The patch of target covered by this binder is mostly greasy, with charge around its edges. Helices supply much of it, and loops fill in the rest. Isoleucines, leucines and an alanine offer places for nonpolar side chains to settle, while nearby lysines and aspartates offer partners for charged ones. The target is an ABC-three component systems C-terminal domain-containing protein from unclassified Mesorhizobium, and the binder is a minibinder of 87 residues. Every structure and every verdict on binding here was computed; none was measured at the bench.

Target sequence: MSQVAVLIEKLNAQIQSGEQVDSFIDALQMFVDHREDEEIVGLEDKLAYVGRSDEIKSALKKKELFQKKLMALEPFSSAQKIFAIFLSRIHEVFEAHIMHNGQALDRTSVECVVEEKIINPTIAEIDASVGSDHLLITHTLIKGMIFWLADRCWVRWH

Starting binder sequence: SSDEEKRRNVERLIRELRRLLRRAPPSEKGYIRYLIRILERKLRTGDYEGYGFEEEGFKFLLSLIDRYEKGEISPSIFLFKMLINIL

The predicted pose of the binder on its target:
């Protein structure tokens, strides 16, 4: 059983019992804190810089959807841990495969990395159904996390 | 999809979750009640923002219920997927 599957079972138990926490755990708080060391700041400017202005409205909506889910589930420590694992994975993949010293990969190459190294593994980890599952809503959630991290200067496409 | 159509979709999801609640083991009842409370709040506020209330999302949630009933997904994954799609 994966670490995420264990946390999902704990989340179900926490919701049933009413056990709650008042604050972010350290691992999640790290991402909540905005980094200060990037030249291009903010989701809209980052997308425009790499020629993705057509995505700005959709990206803002997806970021807000994730923010709402984070706020709704924040009282449950297991949900915070699940999100921290996903956010950490996204950050590590961007650092290893996407972020360059001032040069952006082309859009298709970036999306291939995102699909294969972030979205597909995350879906596989939380998709324990036999055979098939519709992945569209999970895809939207993961994209929202990417855009949320970009807005807080944890990831960039350049 | 109109707000009236979304309201009917939410009402359908509540009916399906109440049906599941009657048969669910004790370890799952509290979680299913929590999902129902989220949906009931959305009916009261008229807040149908989110994927799960568009036609494609609604069909996906119904398919999750069907797969759960057929034993094709674990209860914990089913409940988590329902949760992230209705918030």
């Amino acid at each position: 059983m994966s670490q995420v599957a264990v946390l999902i079972e704990k989340l179900n138990a926490q919701i049933q019992s009413g056990e709650q926490v008042d604050s972010f755990i350290d691992a999640l708080q790290m991402f909540v804190d905005h980094r200060e060391d990037e030249e291009i700041v903010g989701l809209e400017d980052k997308l425009a810089y790499v020629g993705r202005s057509d995505e700005i409205k959709s990206a803002l909506k997806k970021k807000e959807l994730f923010q709402k889910k984070l706020m709704a589930l924040e009282p449950f420590s297991s949900a915070q841990k699940i999100f921290a694992i996903f956010l950490s994975r996204i950050h590590e993949v961007f650092e290893a495969h996407i972020m360059h010293n001032g040069q952006a990969l082309d859009r298709t190459s970036v999306e291939c990395v995102v699909e294969e190294k972030i979205i597909n593994p995350t879906i596989a980890e939380i998709d324990a159904s036999v055979g098939s599952d519709h992945l569209l809503i999970t895809h939207t959630l993961i994209k929202g996390m990417i855009f949320w991290l970009a807005d807080r200067c944890w990831v960039r496409w350049h | 999809s109109s707000d009236e159509e979304k309201r009917r979709n939410v009402e359908r999801l509540i009916r399906e979750l109440r049906r599941l609640l009657r048969r669910a083991p004790p370890s799952e009842k509290g979680y299913i009640r929590y999902l129902i409370r989220i949906l009931e709040r959305k009916l009261r506020t008229g807040d149908y923002e989110g994927y799960g209330f568009e036609e494609e999302g609604f069909k996906f949630l119904l398919s999750l219920i069907d797969r759960y009933e057929k034993g094709e997904i674990s209860p914990s994954i089913f409940l988590f997927k329902m949760l992230i799609n209705i918030l």

In the starting model, the binder's last helix did much of the work. Its Phe80 lay against target Ile8, Leu11, Ile82 and Ile126, while Lys81 paired with target Asp127 and Asp133. Elsewhere, binder Tyr31 and Tyr34 covered target Asn12, Ile15 and Phe76, and the binder's final residue, Leu87, met target Ala72 and Leu73. Each design below was compared with the best design so far.

The first design carried Phe80→Ala. This variant was predicted to bind the target much worse, so the starting design remained the best. Phe80 had been touching four nonpolar target residues, and the model found no reliable placement for the alanine version. A likely reason is size: alanine is too small to replace what the phenyl ring covered.

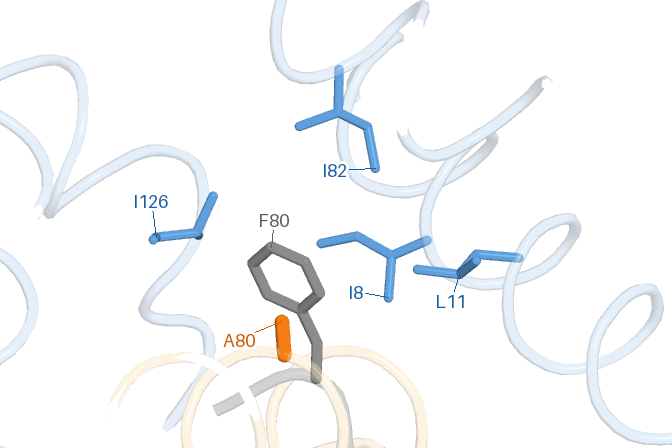
Phe80→Ala, with the old side chain in gray, the new one in orange and target Ile8, Leu11, Ile82 and Ile126 in blue, laid onto the earlier design's pose. Only one of the repeated predictions is pictured each time, with dashes for its possible hydrogen bonds; the text counts only contacts that most of the models share.

Next came Tyr34→Lys with Glu72→Met. Predicted call: much worse, and neither replacement was kept. Tyr34, on the second helix, had rested on target Ile15 and Phe76; Glu72, in a loop, had only grazed target Ser129 and Val130. The model could not place the new version dependably. Putting a charged lysine beside two nonpolar residues probably hurt, though the pair was never separated.

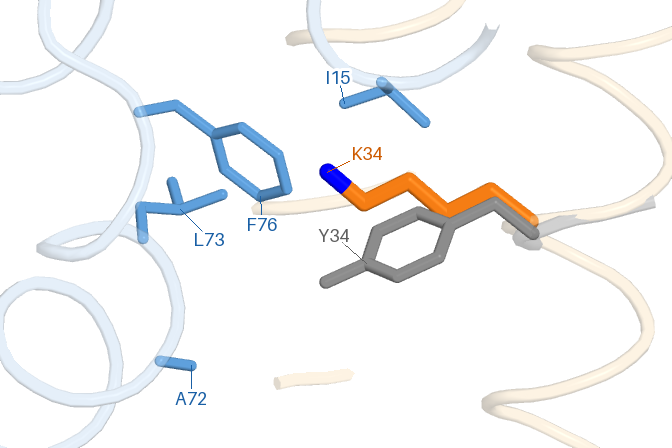
Tyr34→Lys near target Ile15, Ala72, Leu73 and Phe76, laid onto the earlier design's pose.

The following design held Lys81→Arg. Relative to the best design so far, it was predicted to disfavor complex formation, by a plain margin, and lysine stayed. Lys81 had touched target Ile126 and formed salt bridges with Asp127 and Asp133. Arginine has the same positive charge, so charge alone cannot account for the drop. Its different size and shape may matter, but without a trustworthy pose the contacts do not settle it.

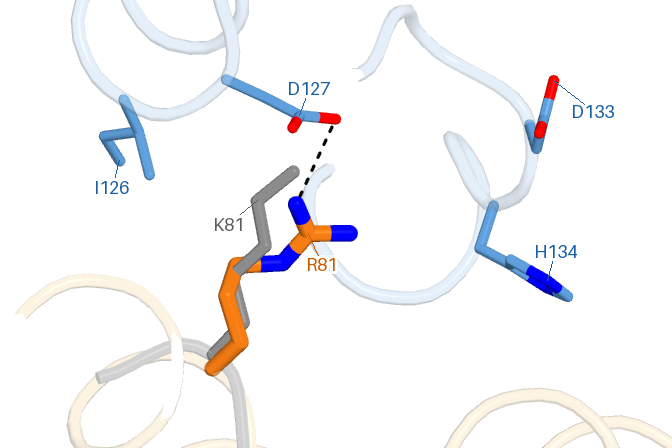
Lys81→Arg near target Ile126, Asp127, Asp133 and His134.

Phe60→Ile and Phe80→Leu were then made together. The variant was predicted to bind the target much worse, and both phenylalanines were retained. Phe60, on the third helix, had contacted target Asp133, His134 and Ile137, while Phe80 had kept its nonpolar neighbors. Both replacements are greasy but lack an aromatic ring, which may be the common weakness. The model gave no dependable pose, and the two effects cannot be divided.

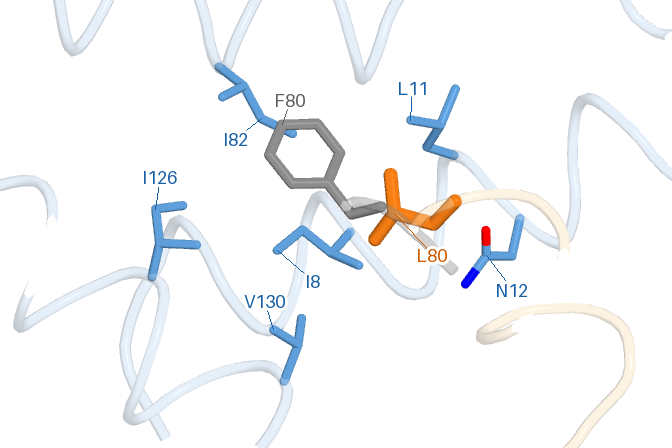
Phe80→Leu near target Ile8, Leu11, Asn12, Ile82, Ile126 and Val130.

Another pair was Tyr51→Pro with Phe60→Tyr. Predicted call: better, and both replacements were carried forward. Loop residue 51 moved from target Leu136 and Ile137 to Thr140. Tyr60 touched the same target residues as Phe60 had, consistent with an aromatic side chain suiting that spot. Meanwhile, the salt bridge between binder Arg67 and target Asp133 disappeared, so the listed contacts do not explain the gain, nor show which replacement brought it.

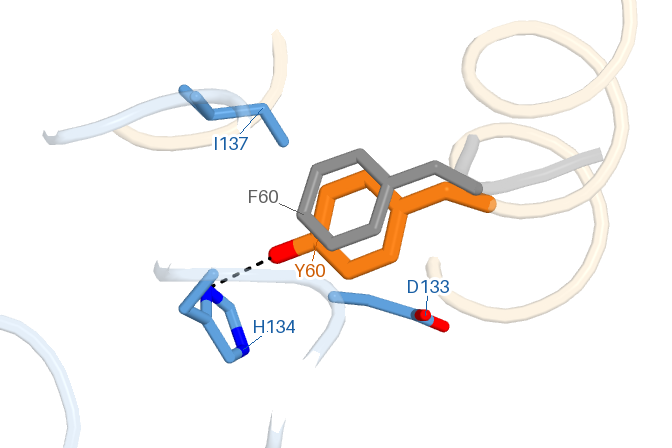
Phe60→Tyr near target Asp133, His134 and Ile137.

Phe80→Asp and Lys81→Arg came next as a pair. Relative to the best design so far, they were predicted to disfavor complex formation strongly, and neither was kept. Phe80 was then touching target Ile8, Ile82 and Ile126, and Lys81 was paired with Asp127. Aspartate would bring negative charge to a nonpolar site, a probable penalty. Arginine had already looked unfavorable alone, so the aspartate cannot take all the blame, and no reliable pose was available.

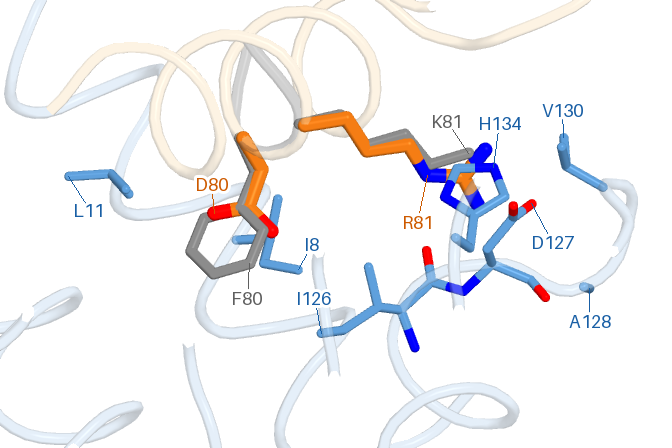
Phe80→Asp and Lys81→Arg near target Ile8, Leu11, Ile126, Asp127, Ala128, Val130 and His134, laid onto the earlier design's pose.

One design changed only Ile84→Met, near the end of the last helix. This variant was predicted to bind the target better, and methionine was carried forward. Ile84 had touched target Ile137 and Leu141; Met84 kept Leu141 and reached Phe83 instead. Binder Leu87 also gained contact with target Lys69. Methionine's longer nonpolar side chain may suit this stretch, and here the improvement belongs to a single replacement.

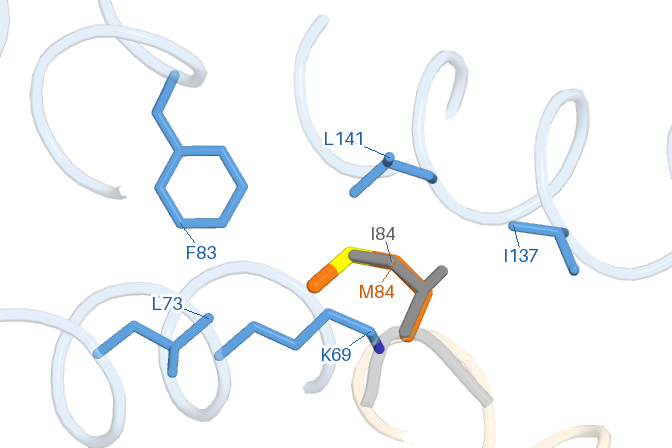
Ile84→Met near target Lys69, Leu73, Phe83, Ile137 and Leu141.

Ser76→Ala and Ile77→Val, neighbors on the last helix, were tested together. Predicted call: much better, and both joined the best design so far. Ala76 kept the contacts with target Ile8 and Glu9 and added Asn12. Residue 77 shifted from Ile8 to Val130, and the backbone of binder Pro75 gained a hydrogen bond to Asn12. Two small nonpolar side chains seem to fit well here, though their shares of the gain are unknown.

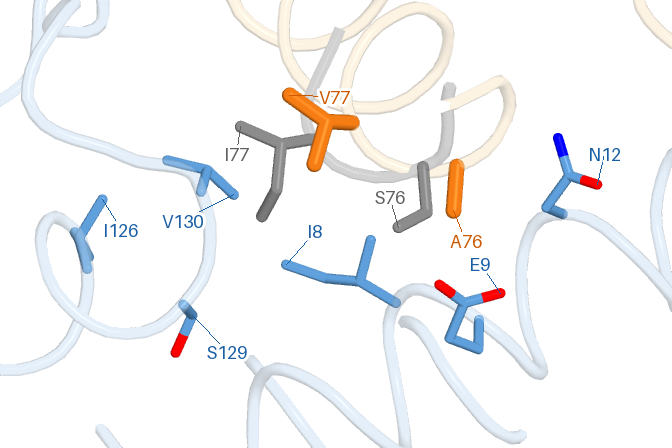
Ser76→Ala and Ile77→Val near target Ile8, Glu9, Asn12, Ile126, Ser129 and Val130.

Asn85→Thr and Leu87→Ala followed. Relative to the best design so far, this pair was predicted to disfavor complex formation strongly, and both original residues stayed. Asn85 had rested on target Leu136, whereas Thr85 made only marginal contact with Ile137. Leu87's hold on Ala72 and Leu73 shrank to a light touch on Lys69 and Ala72. The smaller alanine probably gave up nonpolar contact, but the threonine may also have contributed.

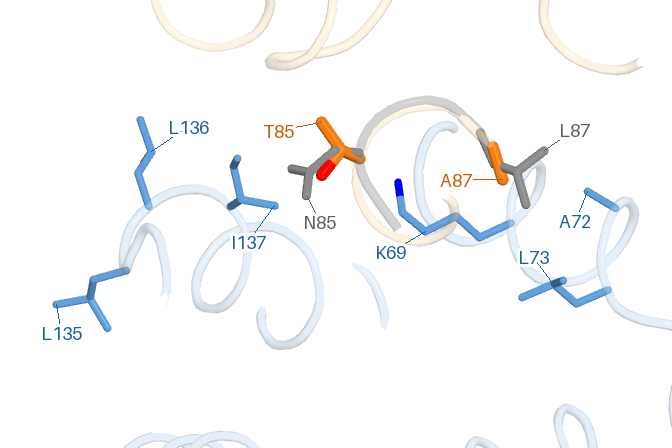
Asn85→Thr and Leu87→Ala near target Lys69, Ala72, Leu73, Leu135, Leu136 and Ile137.

Pro75→Ile was then combined with Leu87→Ala. The variant was predicted to bind the target worse, by a plain margin, and neither replacement was kept. Pro75's backbone hydrogen bond to target Asn12 gave way to side-chain contact with Ile15. Ala87 lost Ala72 and Leu73, keeping only Lys69. New hydrogen bonds from binder Ser27, Glu28 and Tyr31 did not rescue the prediction. Lost nonpolar contact at position 87 is a plausible cause, with the isoleucine's part unresolved.

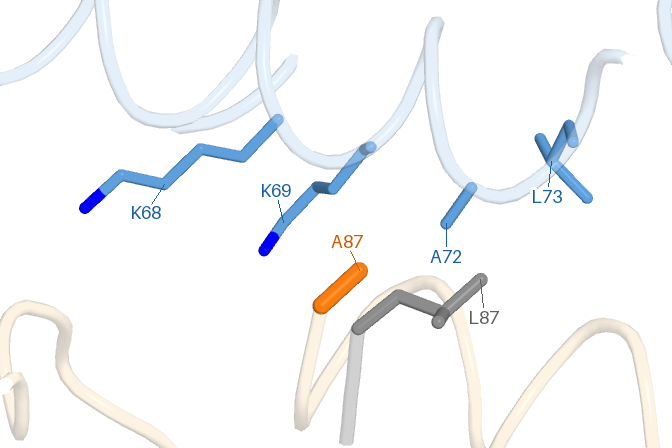
Leu87→Ala near target Lys68, Lys69, Ala72 and Leu73.

A single replacement, Gly30→Lys, came next. Predicted call: much worse, and glycine stayed. Gly30 sits on the second helix, where its backbone made a hydrogen bond to target Gln16. Glycine has no side chain beyond a hydrogen, so a long, charged lysine may simply be too bulky at this close contact. The model offered no reliable pose to test that idea.

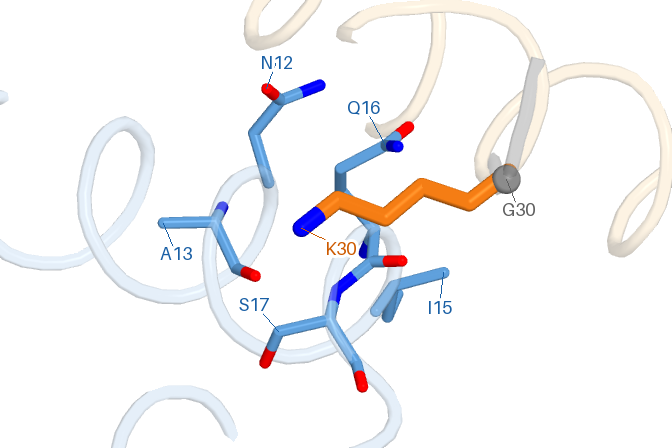
Gly30→Lys near target Asn12, Ala13, Ile15, Gln16 and Ser17, laid onto the earlier design's pose.

Glu28→Ala and Val77→Ala formed another pair. Relative to the best design so far, they were predicted to disfavor complex formation, plainly rather than drastically, and were left out. Residue 28 made only slight contact with target Gln16 before and after, and residue 77 still touched Val130. Binder Tyr31 lost its side-chain contact with Gln16. Alanine's smaller size at position 77 may have cost something, but the contacts barely explain the result.

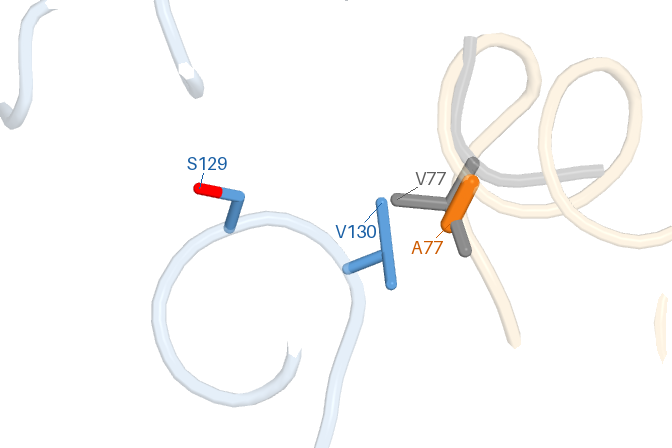
Val77→Ala near target Ser129 and Val130.

Gly30→Lys returned alongside Pro75→Ile. This variant was predicted to bind the target much worse, and glycine and proline both remained. The backbones of Gly30 and Pro75 had made hydrogen bonds to target Gln16 and Asn12, respectively. Lysine at position 30 had fared just as badly alone, so its bulk is again a likely contributor. With no dependable pose, the isoleucine's effect stays hidden.

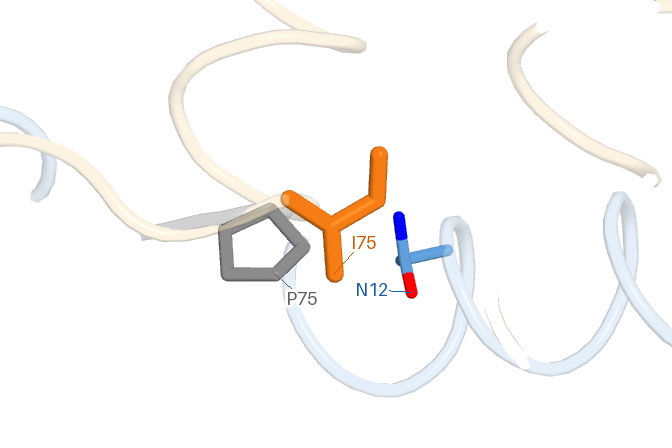
Pro75→Ile near target Asn12, laid onto the earlier design's pose.

Asp47→Trp and Arg67→His changed two charged positions together. Predicted call: much worse, and neither was carried forward. Asp47, in a loop, had formed a salt bridge with target Lys68, and Arg67, on the third helix, had formed one with Asp133. Neither new side chain held a lasting contact with the target. Losing both charge pairs is the simplest explanation, although binder Val77, Phe80 and Lys81 also lost contacts with Val130.

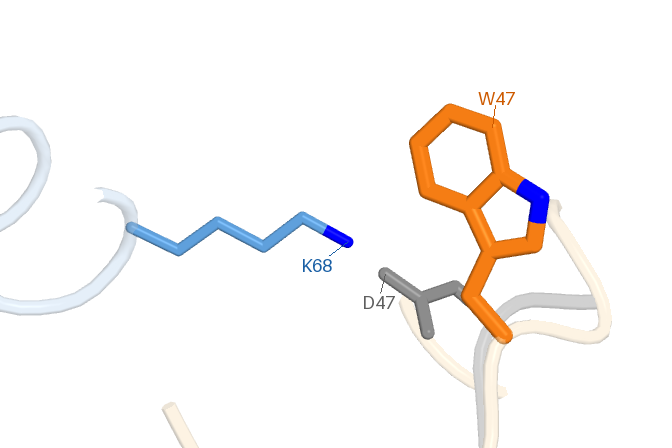
Asp47→Trp near target Lys68.

Leu87→Ala was next made on its own. Relative to the best design so far, it was predicted to disfavor complex formation strongly, and leucine stayed. Ala87 kept a backbone hydrogen bond to target Lys69 but lost Ala72 and Leu73, while the salt bridge between binder Glu49 and target Lys68 also vanished. Here no second replacement clouds the picture: alanine probably offers too little nonpolar surface at the end of the chain.

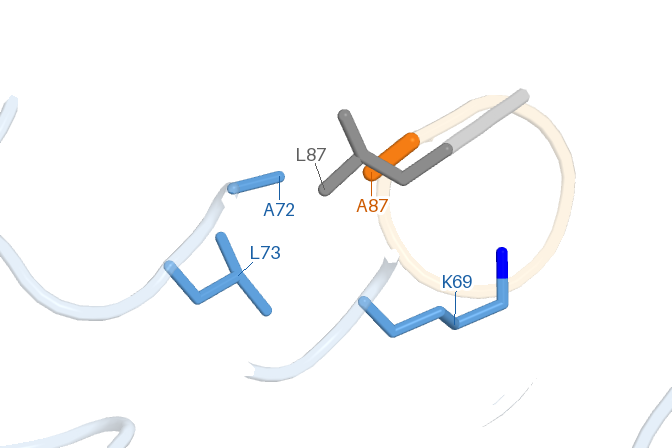
Leu87→Ala near target Lys69, Ala72 and Leu73.

Thr45→Glu was another single replacement, on the second helix. The variant was predicted to bind the target about as well, and threonine was retained. Neither side chain had a lasting contact with the target, which fits the flat result. Binder Met84 did lose its touch on target Lys69, with no clear change in the predicted outcome.

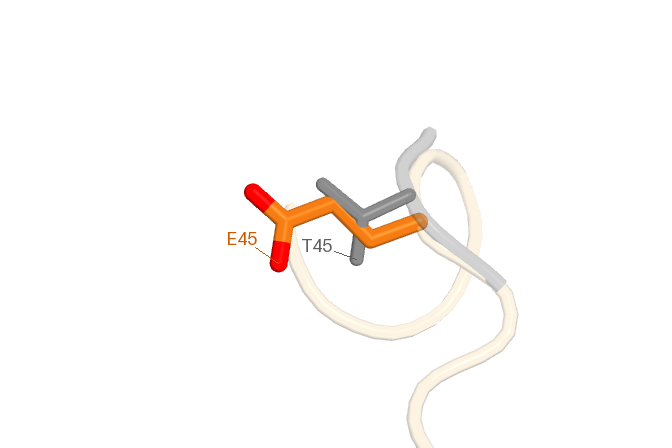
Thr45→Glu, with no target residue close enough to be drawn.

The last design joined Ala76→Gln with Phe80→Trp. Predicted call: much worse, and neither was kept. The binder shifted in its modelled pose. Gln76 barely met target Asn12, having replaced an alanine that touched Ile8, Glu9 and Asn12. Trp80 gained many contacts, including Leu11, Ile15 and Leu73, yet backbone hydrogen bonds from Tyr31 and Pro75 were lost. Larger side chains may not fit here without disturbing the rest, but which one moved the binder is unclear.

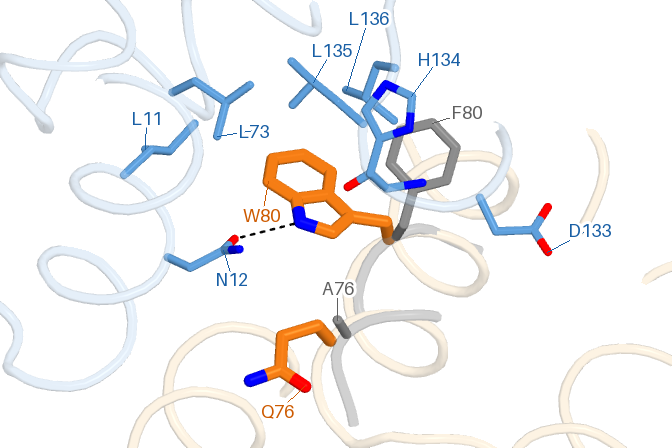
Ala76→Gln and Phe80→Trp near target Leu11, Asn12, Leu73, Asp133, His134, Leu135 and Leu136, with the old binder laid onto the new pose.

The overall best was therefore the starting design with Tyr51→Pro, Phe60→Tyr, Ser76→Ala, Ile77→Val and Ile84→Met, predicted to bind much better than the start.

Final binder sequence: SSDEEKRRNVERLIRELRRLLRRAPPSEKGYIRYLIRILERKLRTGDYEGPGFEEEGFKYLLSLIDRYEKGEISPAVFLFKMLMNIL

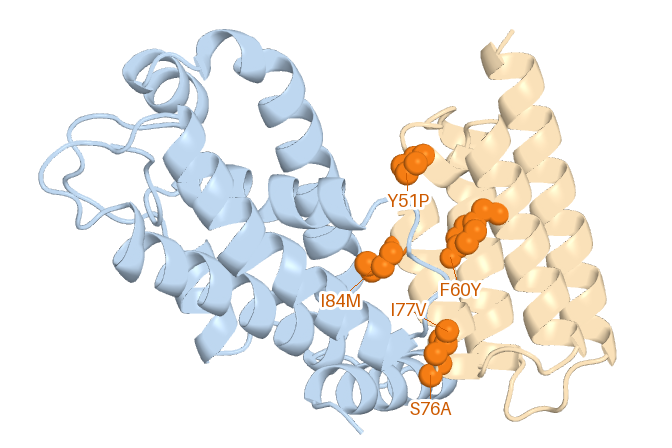
The whole final complex, with the target in pale blue, the binder in pale orange and the side chains that differ from the start as orange spheres.

What this target wants, according to the predictions, is a last helix that fits closely. Position 80 favors phenylalanine: alanine failed alone, while leucine, aspartate and tryptophan failed in company. Position 84 favors methionine over isoleucine, and position 87 needs leucine's nonpolar bulk rather than alanine. At positions 76 and 77, alanine and valine did well as a pair; glutamine at 76 and alanine at 77 each appeared in weaker designs, though never alone. Lysine is preferred to arginine at 81, near the target's aspartates.

Away from that helix, glycine at position 30 should be left without a side chain, at least not one as large as lysine's. An aromatic residue looks sensible at 60, and tyrosine at 34, with less certainty because those replacements came in pairs. The same caution covers Asp47 and Arg67, whose charges match target Lys68 and Asp133 and seem worth keeping. Position 45 looks tolerant of the one change tried. The predictions warn most clearly against shrinking the nonpolar anchors at 80 and 87 or crowding position 30, and they show that added contacts do not guarantee a better design.